# Mutating a nanobody against a putative bacterial zinc protease

The target was a bacterial protein annotated as containing a putative ATP-dependent zinc protease domain, and the sequence used may represent just one domain of it. The modelled site spread over strands, a short helical segment and several loops, offering a mixture of nonpolar side chains, polar groups and exposed backbone.

Target sequence: MEKIESLPIIGWREWLALPELGISAIKTKVDTGARSSALHAFDLRRFCQAGQEWVRFTIHPYQHDLQQTVVATARVIDERQVRTSSGHTELRPVIHTPILLGGCQWPIEITLTNRDVMGFRMLLGRQAIRQRFLVDPGHSFLLSSLRLPLRSPTSRSQPL

Starting nanobody: QLQLQESGPGLVKPSETLSLTCTVSGGSVSSSFYAWSWIRQPPGKGLEWIGHIFSNGKTAYNPSLKNRVTISVDTSKNQFSLKLSSVTAADTAVYYCARVRAGPLELDSRGQGTLVTVSS

Folding the sequences together gives this model.
């Protein structure tokens, strides 16, 4: 009754969800050069509730529509120094929240960063995907199968 | 097996609010793996996404409709609903509710649709 399962294949970029943050779709670069994942966030406000540290923050999940924002909260589980483009370092919160990718849902650590990387709001690092996926650097959006043709908020040249 | 059923009036007068309910059976609106969506097809035209809601109440709407649309979920009744205010003849369409996988927003299941006509 032993089976050998091959890992599913993801492209160098994929759509994923962060359901507890209220993000139904975010275009994400798979970054095997990075250990940890990153999410570009604005307007960070930390607060304590029931002895736990939380952060409230704003995200623009869609590259083509800067007017669409999501406001989210999450527990702060760590802080990480991040070097800014000006050469300073800043402490940035690390959150722990489930992602949904390829029919799987699992928690990952995400550093809330102050900048996009090449227009991507989210990077998915090695810790999030090791032992879960193989990466095909030559293809995009491999986890889509059948889609109803939907008219998205950013209906120009990109899927929602 | 999952079933989605649209219900609501088939005729709505201009300037009024279109209101539809989707009843879900064979599955739960509380699942975080899915977004619960409304889609429409005007006569002779392609499908147009209206918006969706997660079970936690978070929504996303088509920007062309955003100021007129409200989607809500009622987990106790296993239902989600659409209200589209200030309707005109351009809002005449077949309206579908749908379950869509979060992430790629891939259609998982769709109701049979209900025609709503906006007419005096």
């Amino acid at each position: 009754m032993e089976k050998i399962e091959s890992l599913p294949i993801i492209g160098w970029r994929e759509w994923l969800a962060l359901p507890e943050l209220g993000i139904s779709a975010i275009k994400t670069k798979v970054d095997t050069g990075a250990r940890s994942s990153a999410l570009h966030a604005f307007d960070l406000r930390r607060f304590c509730q029931a002895g736990q540290e939380w952060v409230r923050f704003t995200i623009h999940p869609y590259q083509h529509d800067l007017q669409q924002t999501v406001v989210a909260t999450a527990r702060v589980i760590d802080e990480r120094q991040v070097r800014t483009s000006s050469g300073h370092t800043e402490l940035r919160p690390v959150i722990h929240t489930p992602i949904l990718l390829g029919g799987c849902q699992w928690p990952i650590e995400i550093t809330l960063t102050n900048r996009d990387v090449m227009g991507f709001r989210m990077l998915l690092g090695r810790q999030a995907i090791r032992q879960r996926f193989l990466v095909d650097p030559g293809h995009s959006f491999l986890l889509s199968s059948l889609r109803l043709p939907l008219r998205s908020p950013t209906s120009r040249s990109q899927p929602l | 097996q999952l079933q989605l059923q649209e219900s609501g009036p088939g005729l709505v007068k201009p300037s009024e609010t279109l209101s539809l309910t989707c009843t879900v059976s064979g599955g739960s609106v509380s699942s975080s793996f899915y977004a619960w969506s409304w889609i429409r097809q005007p006569p002779g035209k392609g499908l147009e996404w209206i918006g969706h809601i997660f079970s936690n109440g978070k929504t996303a709407y088509n920007p062309s409709l955003k100021n007129r649309v409200t989607i809500s979920v009622d987990t106790s009744k296993n239902q989600f609903s659409l209200k589209l205010s200030s309707v005109t003849a351009a809002d005449t369409a077949v309206y579908y509710c749908a379950r869509v996988r979060a992430g790629p927003l891939e259609l998982d299941s769709r109701g049979q649709g209900t025609l709503v006509t906006v007419s005096s």

Nothing here was measured in an experiment: all structures and effects on binding were computed. Residues are numbered sequentially along each chain, without an antibody numbering scheme. Each variant was made from the best design so far, called the reference, and compared with it. All mutations were in the nanobody's binding loops, CDR1, CDR2 and CDR3.

1. Leucine in place of His52, in CDR2, ranked worse than the starting design. The mutation exchanged a ring capable of hydrogen bonding for a purely nonpolar side chain. Neither design could be placed reliably on the target, so no contact explained the difference, and the start remained the reference.

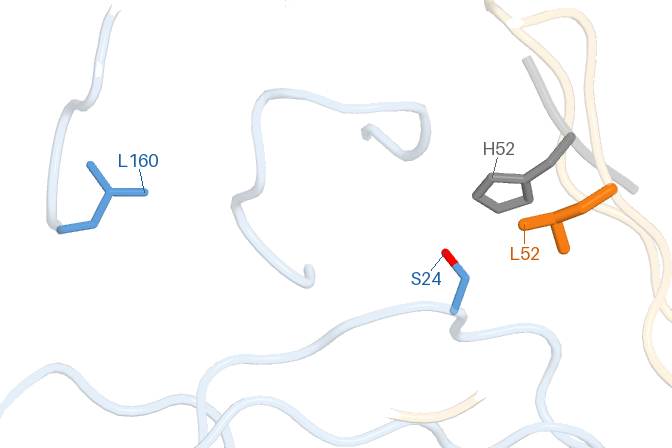
Leucine in place of His52, with the old side chain in gray, the new one in orange, and target Ser24 and Leu160 in blue. Throughout, dashed lines are the polar contacts of just the one model drawn; the text counts only contacts that most of the models share.

2. Histidine in place of Phe54 in CDR2, with tyrosine in place of Gly103 in CDR3, was predicted to weaken binding. One ring became more polar, and a flexible glycine gained a bulky side chain. The binding geometry stayed uncertain, and neither mutation was kept.

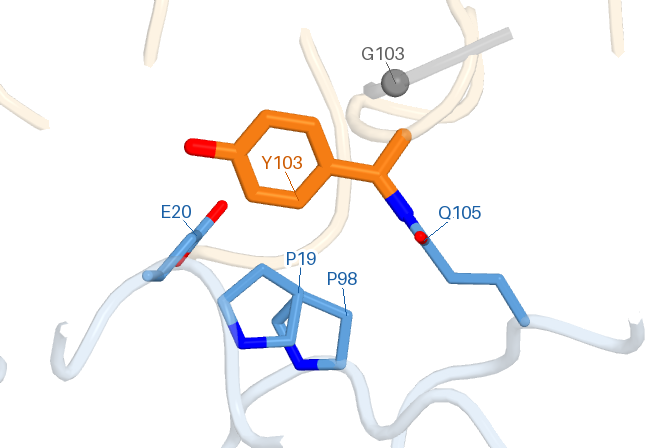
Tyrosine in place of Gly103, with target Pro19, Glu20, Pro98 and Gln105, and the reference overlaid on the variant's pose.

3. A variant with asparagine in place of Phe54, tyrosine in place of Gly103 and valine in place of Glu106 scored below the reference. CDR2 lost an aromatic ring, while CDR3 gained one and lost a negative charge. Again there were no trustworthy contacts to interpret, and the variant was dropped.

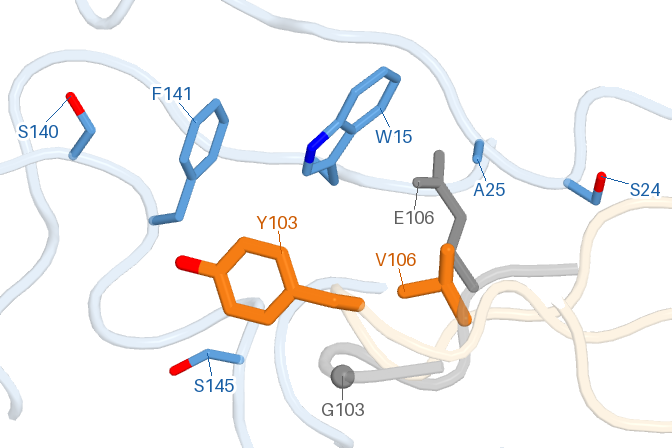
Tyrosine in place of Gly103 and valine in place of Glu106, with target Trp15, Ser24, Phe141 and Ser145, and the reference overlaid on the variant's pose.

4. Methionine in place of Leu107, in CDR3, left the ranking essentially unchanged. One nonpolar side chain replaced another, and the methionine made no consistent contact with the target. The starting design was retained.

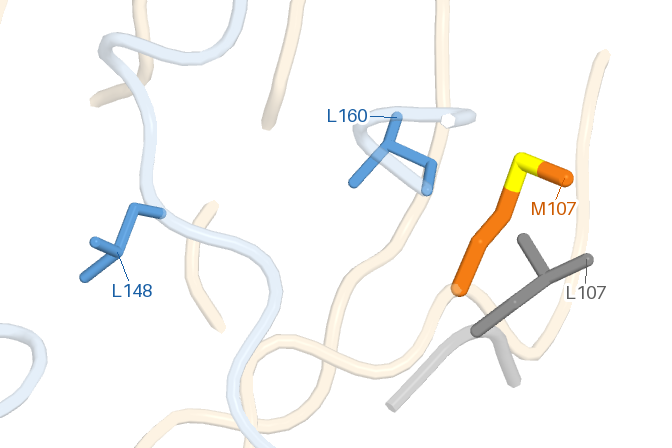
Methionine in place of Leu107, shown with target Leu148 and Leu160.

5. Tyrosine in place of Pro104, in CDR3, was predicted to strengthen binding greatly. Where the proline design had no dependable orientation, the tyrosine lay against target Ser144, Ser145 and Leu146 and hydrogen-bonded to the backbone of target Leu143. A broad ring with a polar tip plausibly suited this loop, and removing proline may also have freed CDR3 to adopt a better shape. This variant became the reference.

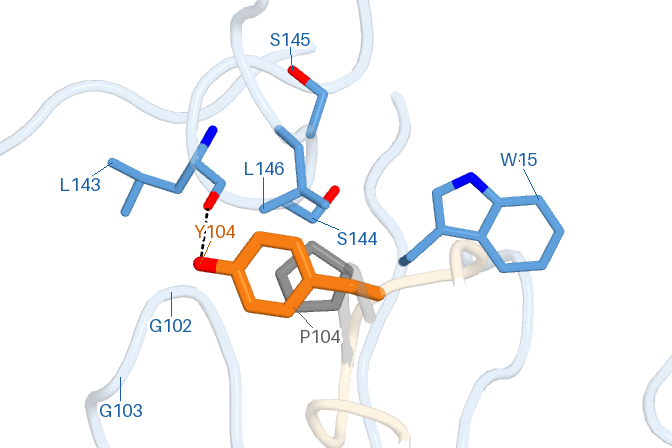
Tyrosine in place of Pro104, shown with target Trp15 and the loop from Leu143 to Leu146.

6. For histidine in place of Tyr104, the predicted effect was negative. The smaller ring still met target Ser144 and Ser145 and hydrogen-bonded to the latter, but it lost the bond to Leu143 and the contact with Leu146. The nanobody also shifted, bringing its Glu106 against target Arg147. These new interactions apparently did not make up for tyrosine's reach and surface, so Tyr104 stayed.

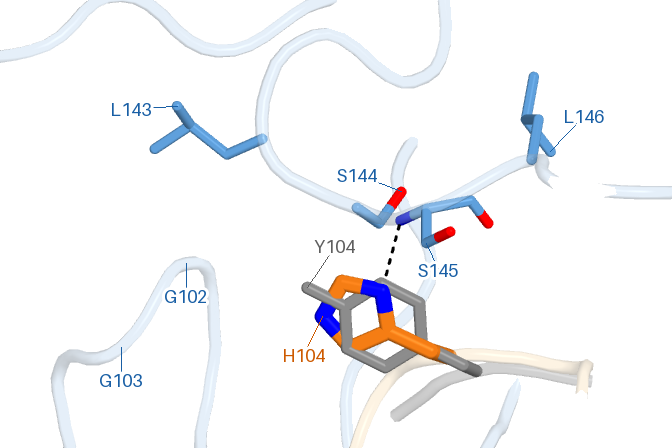
Histidine in place of Tyr104, shown with target Leu143, Ser144, Ser145 and Leu146.

7. Lysine in place of Phe54, together with valine in place of Ala102 in CDR3, ranked far worse. In the reference, Phe54 rested against target Pro19, Gly22, Ile23 and Ser24, while Ala102 only grazed target Ala17, Ser24 and Leu100. The variant had no reliable placement and was discarded. Putting a charge on a largely nonpolar patch was a plausible cause, although the valine was not tested separately.

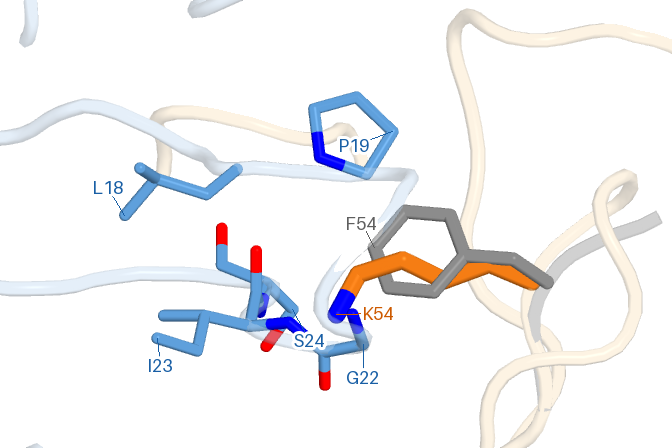
Lysine in place of Phe54, overlaid on the reference pose, with target Pro19, Gly22, Ile23 and Ser24.

8. Serine in place of Phe33 and arginine in place of Ala35, both in CDR1, scored far below the reference. Phe33 had made a hydrophobic contact with target Leu100, and Ala35 had sat just within reach of target Ser24. Losing the ring, crowding in a long charged side chain, or both may explain why the model no longer settled on a binding mode. Neither mutation was carried forward.

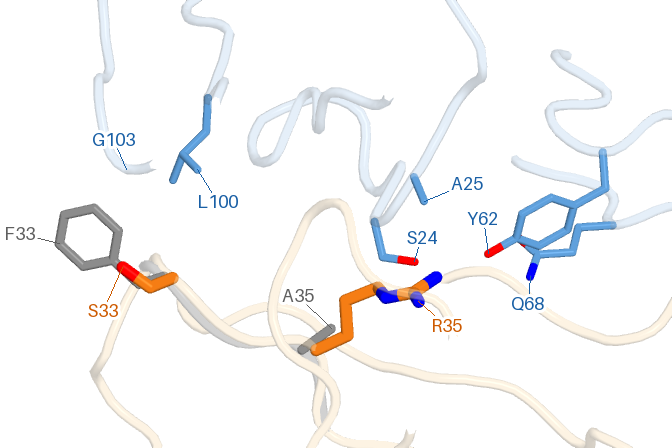
Serine in place of Phe33 and arginine in place of Ala35, overlaid on the reference pose, with target Ser24, Ala25 and Leu100.

9. With tyrosine in place of Ala35, histidine in place of Lys58 in CDR2 and leucine in place of Gly103, the predicted effect was strongly negative. Lys58 had lain against target Glu20, and Gly103 had shared a backbone-to-backbone hydrogen bond with target Ser24. The variant's orientation was unresolved, and it was set aside. Added bulk near that serine could have kept the backbones apart, though losing the lysine's charge might also have mattered.

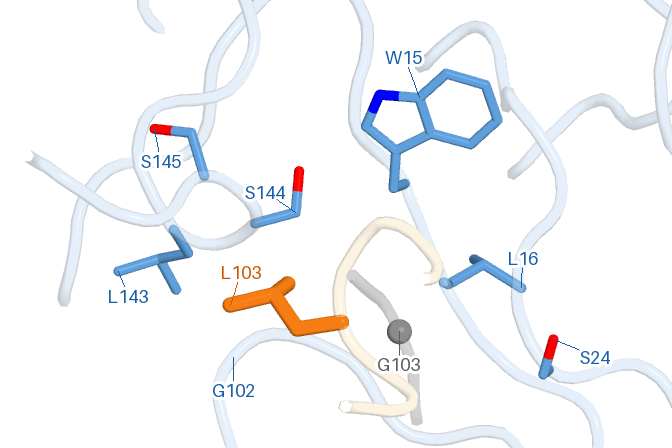
Leucine in place of Gly103, overlaid on the reference pose, with target Trp15, Leu16 and Ser24.

10. Glutamine in place of Phe54 and threonine in place of Ala102 were together predicted to weaken binding sharply. Both put polar groups where the reference had met the target with hydrocarbon, around Pro19, Ile23 and Leu100, and no dependable complex emerged. Since glutamine is neutral, this region seemed sensitive to more than charge. The reference was unchanged.

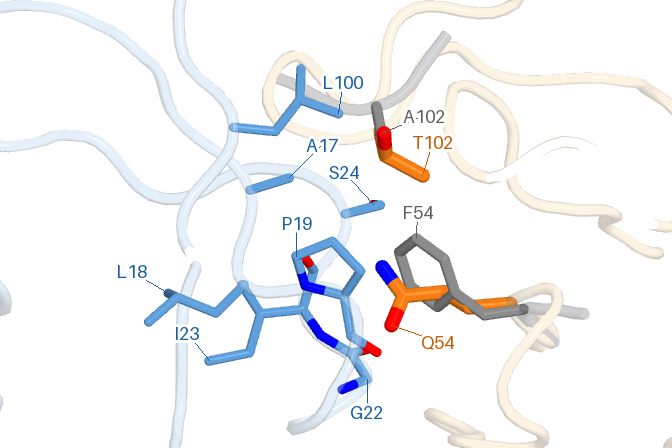
Glutamine in place of Phe54 and threonine in place of Ala102, overlaid on the reference pose, with target Pro19, Ile23, Ser24 and Leu100.

11. Glutamate in place of Gly103, paired with lysine in place of Glu106, ranked much worse and was not kept. The glycine had bonded to the backbone of target Ser24, and Glu106 had leaned on target Leu146. Neither interaction could be confirmed in the variant's uncertain model. The rearranged charges or the loss of glycine's flexibility may have disturbed CDR3.

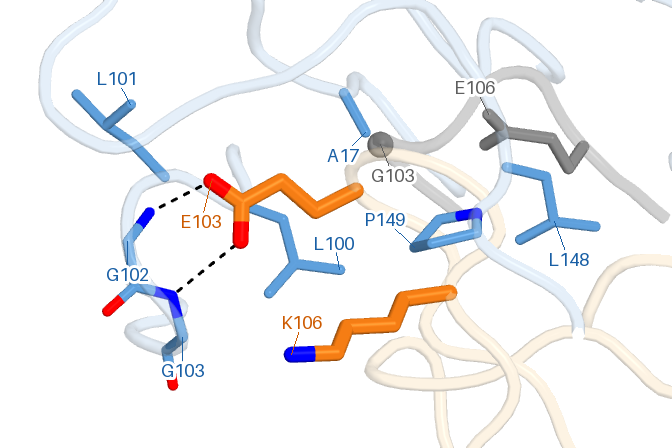
Glutamate in place of Gly103 and lysine in place of Glu106, shown with target Ala17, Leu100, Leu148 and Pro149.

12. Isoleucine in place of Phe54, with asparagine in place of Lys58, scored far below the reference. The original pair had covered much of the target stretch from Pro19 to Ser24, whereas the variant could not be positioned with confidence and was rejected. Nonpolar character alone may not substitute for a flat ring at position 54, but the accompanying mutation left that unproven.

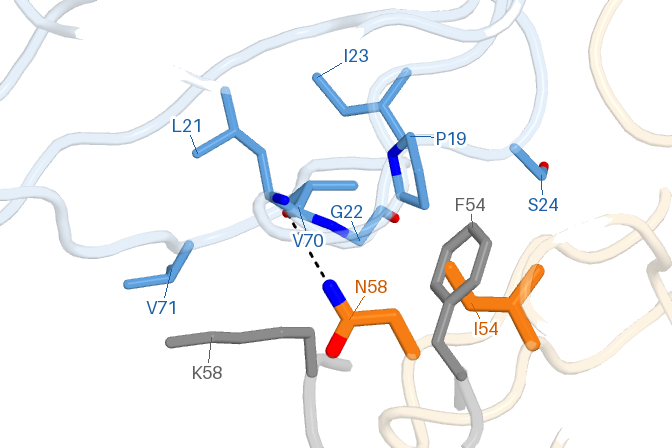
Isoleucine in place of Phe54 and asparagine in place of Lys58, shown with target Pro19, Leu21, Gly22, Ile23 and Ser24.

13. Methionine in place of both Gly103 and Glu106 had a large negative predicted effect. The earlier contacts with target Ser24 and Leu146 gave way to an ill-defined complex, this time without any new charged residue, and the reference stood. Every variant replacing Gly103 had fared poorly, suggesting little room for a side chain, although each also carried other mutations.

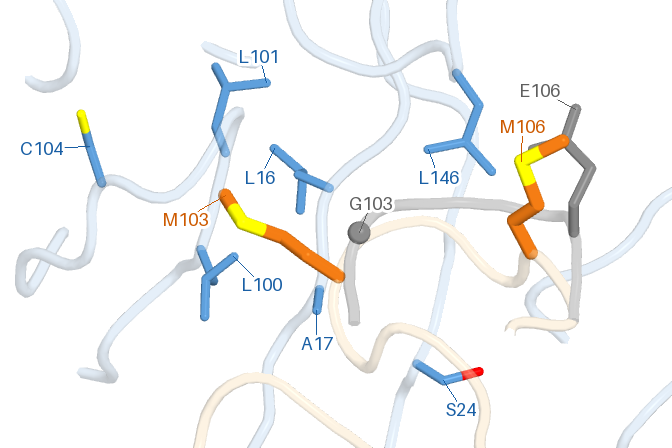
Methionine in place of Gly103 and Glu106, overlaid on the reference pose, with target Ala17, Ser24, Leu100 and Leu146.

14. Serine in place of Ala35, lysine in place of Tyr61 in CDR2 and tryptophan in place of Tyr104 together ranked far worse. Ser35 gained a hydrogen bond to target Ser24, and the nanobody's Ser32 gained one to target Gln105. However, Lys61 lost tyrosine's light touch on target Thr69, and Trp104 met target Ser145 and Leu146 without the Ser144 contact or the Leu143 bond. Extra hydrogen bonds thus did not guarantee a better design, and all three mutations were dropped.

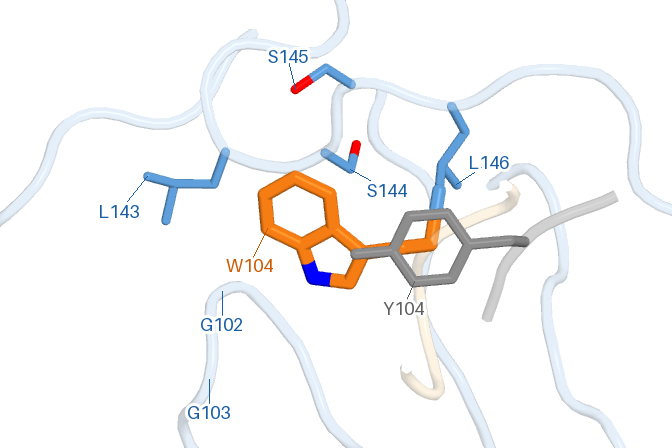
Tryptophan in place of Tyr104, shown with target Leu143, Ser144, Ser145 and Leu146.

15. Threonine in place of Ser32 in CDR1, with tyrosine in place of Asp108 in CDR3, scored above the reference. Like the serine before it, Thr32 only brushed target Leu100 and Gln105, and neither residue at position 108 held a consistent target contact at this stage. The contacts therefore did not explain the gain. Both mutations joined Tyr104 in the new reference.

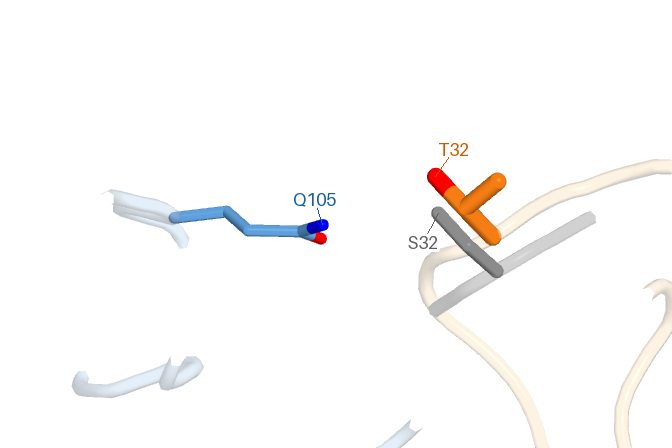
Threonine in place of Ser32, shown with target Gln105.

16. Glycine in place of Ala60 in CDR2, tryptophan in place of Tyr61 and leucine in place of Ala102 were together predicted to strengthen binding. Gly60 loosened the contact with target Val70, but Trp61 settled against target Thr69 and Val71 and formed a backbone-to-backbone hydrogen bond with Thr69, which tyrosine had only skimmed. Leu102 pressed against target Pro19, Ser24 and Leu100, where alanine's contacts had been marginal. Elsewhere, the nanobody's Asn56 gained a hydrogen bond to the backbone of target Pro19, and its Pro63 met target Gln68, while Tyr104 lost its bond to target Leu143. Fuller packing probably outweighed the losses, though no single mutation could be credited. All three were kept.

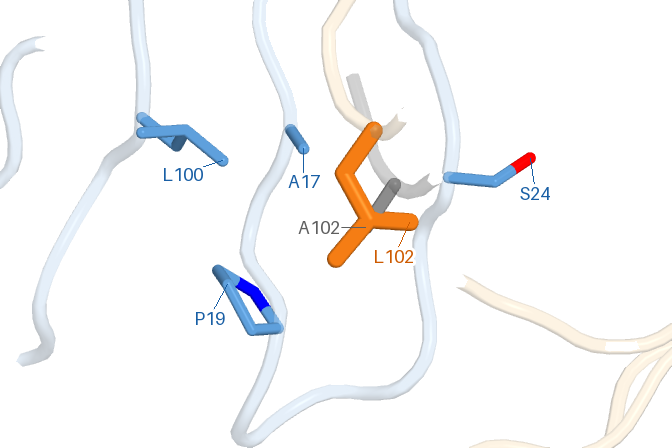
Leucine in place of Ala102, shown with target Ala17, Pro19, Ser24 and Leu100.

Variant 16 was the best design overall, carrying Thr32, Gly60, Trp61, Leu102, Tyr104 and Tyr108. It ranked far better than the start, and its interface was predicted with moderate confidence.

Final nanobody: QLQLQESGPGLVKPSETLSLTCTVSGGSVSSTFYAWSWIRQPPGKGLEWIGHIFSNGKTGWNPSLKNRVTISVDTSKNQFSLKLSSVTAADTAVYYCARVRLGYLELYSRGQGTLVTVSS

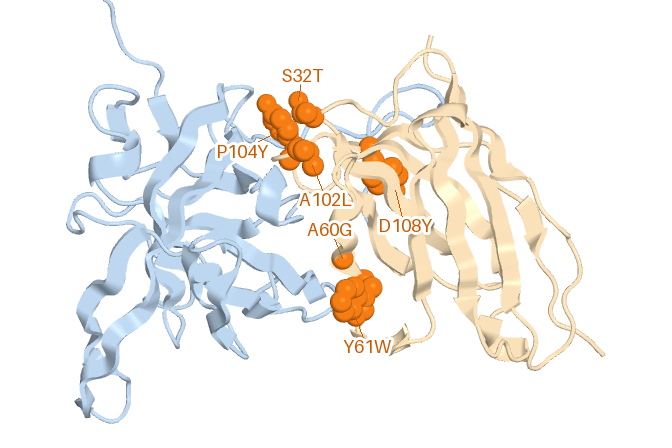
The whole final complex, with the target in pale blue, the nanobody in pale orange, and side chains that differ from the start as orange spheres.

Against this target, the predictions favored nonpolar packing around backbone hydrogen bonds. The binder's aromatic Phe54 and aliphatic Leu102 covered target Pro19 and Ser24, Phe33 met target Leu100, and the compact Gly103 paired with the Ser24 backbone. In CDR2, polar His52 and Asn56 bonded to target backbone, while the long Lys58 lay along target Glu20 to Gly22.

Aromatic residues were also favored around that patch. Tyrosine at binder position 104, beside target Ser144, was the only improvement traced to a single mutation, although its Leu143 bond proved dispensable. Trp61 engaged the target's Thr69 strand, and in the final model Tyr108 reached target Ser157 and Gln158. The binder's Leu105 added contact with target Trp15 and Tyr62, and its framework Trp49 with target Gln67, Gln68 and Leu160.

The predictions disfavored leucine at position 52 and histidine or proline at 104. On the less direct evidence of combined mutations, they also argued against removing the rings of Phe33 or Phe54, replacing Lys58 or Glu106, putting bulk at position 35, or giving Gly103 a side chain.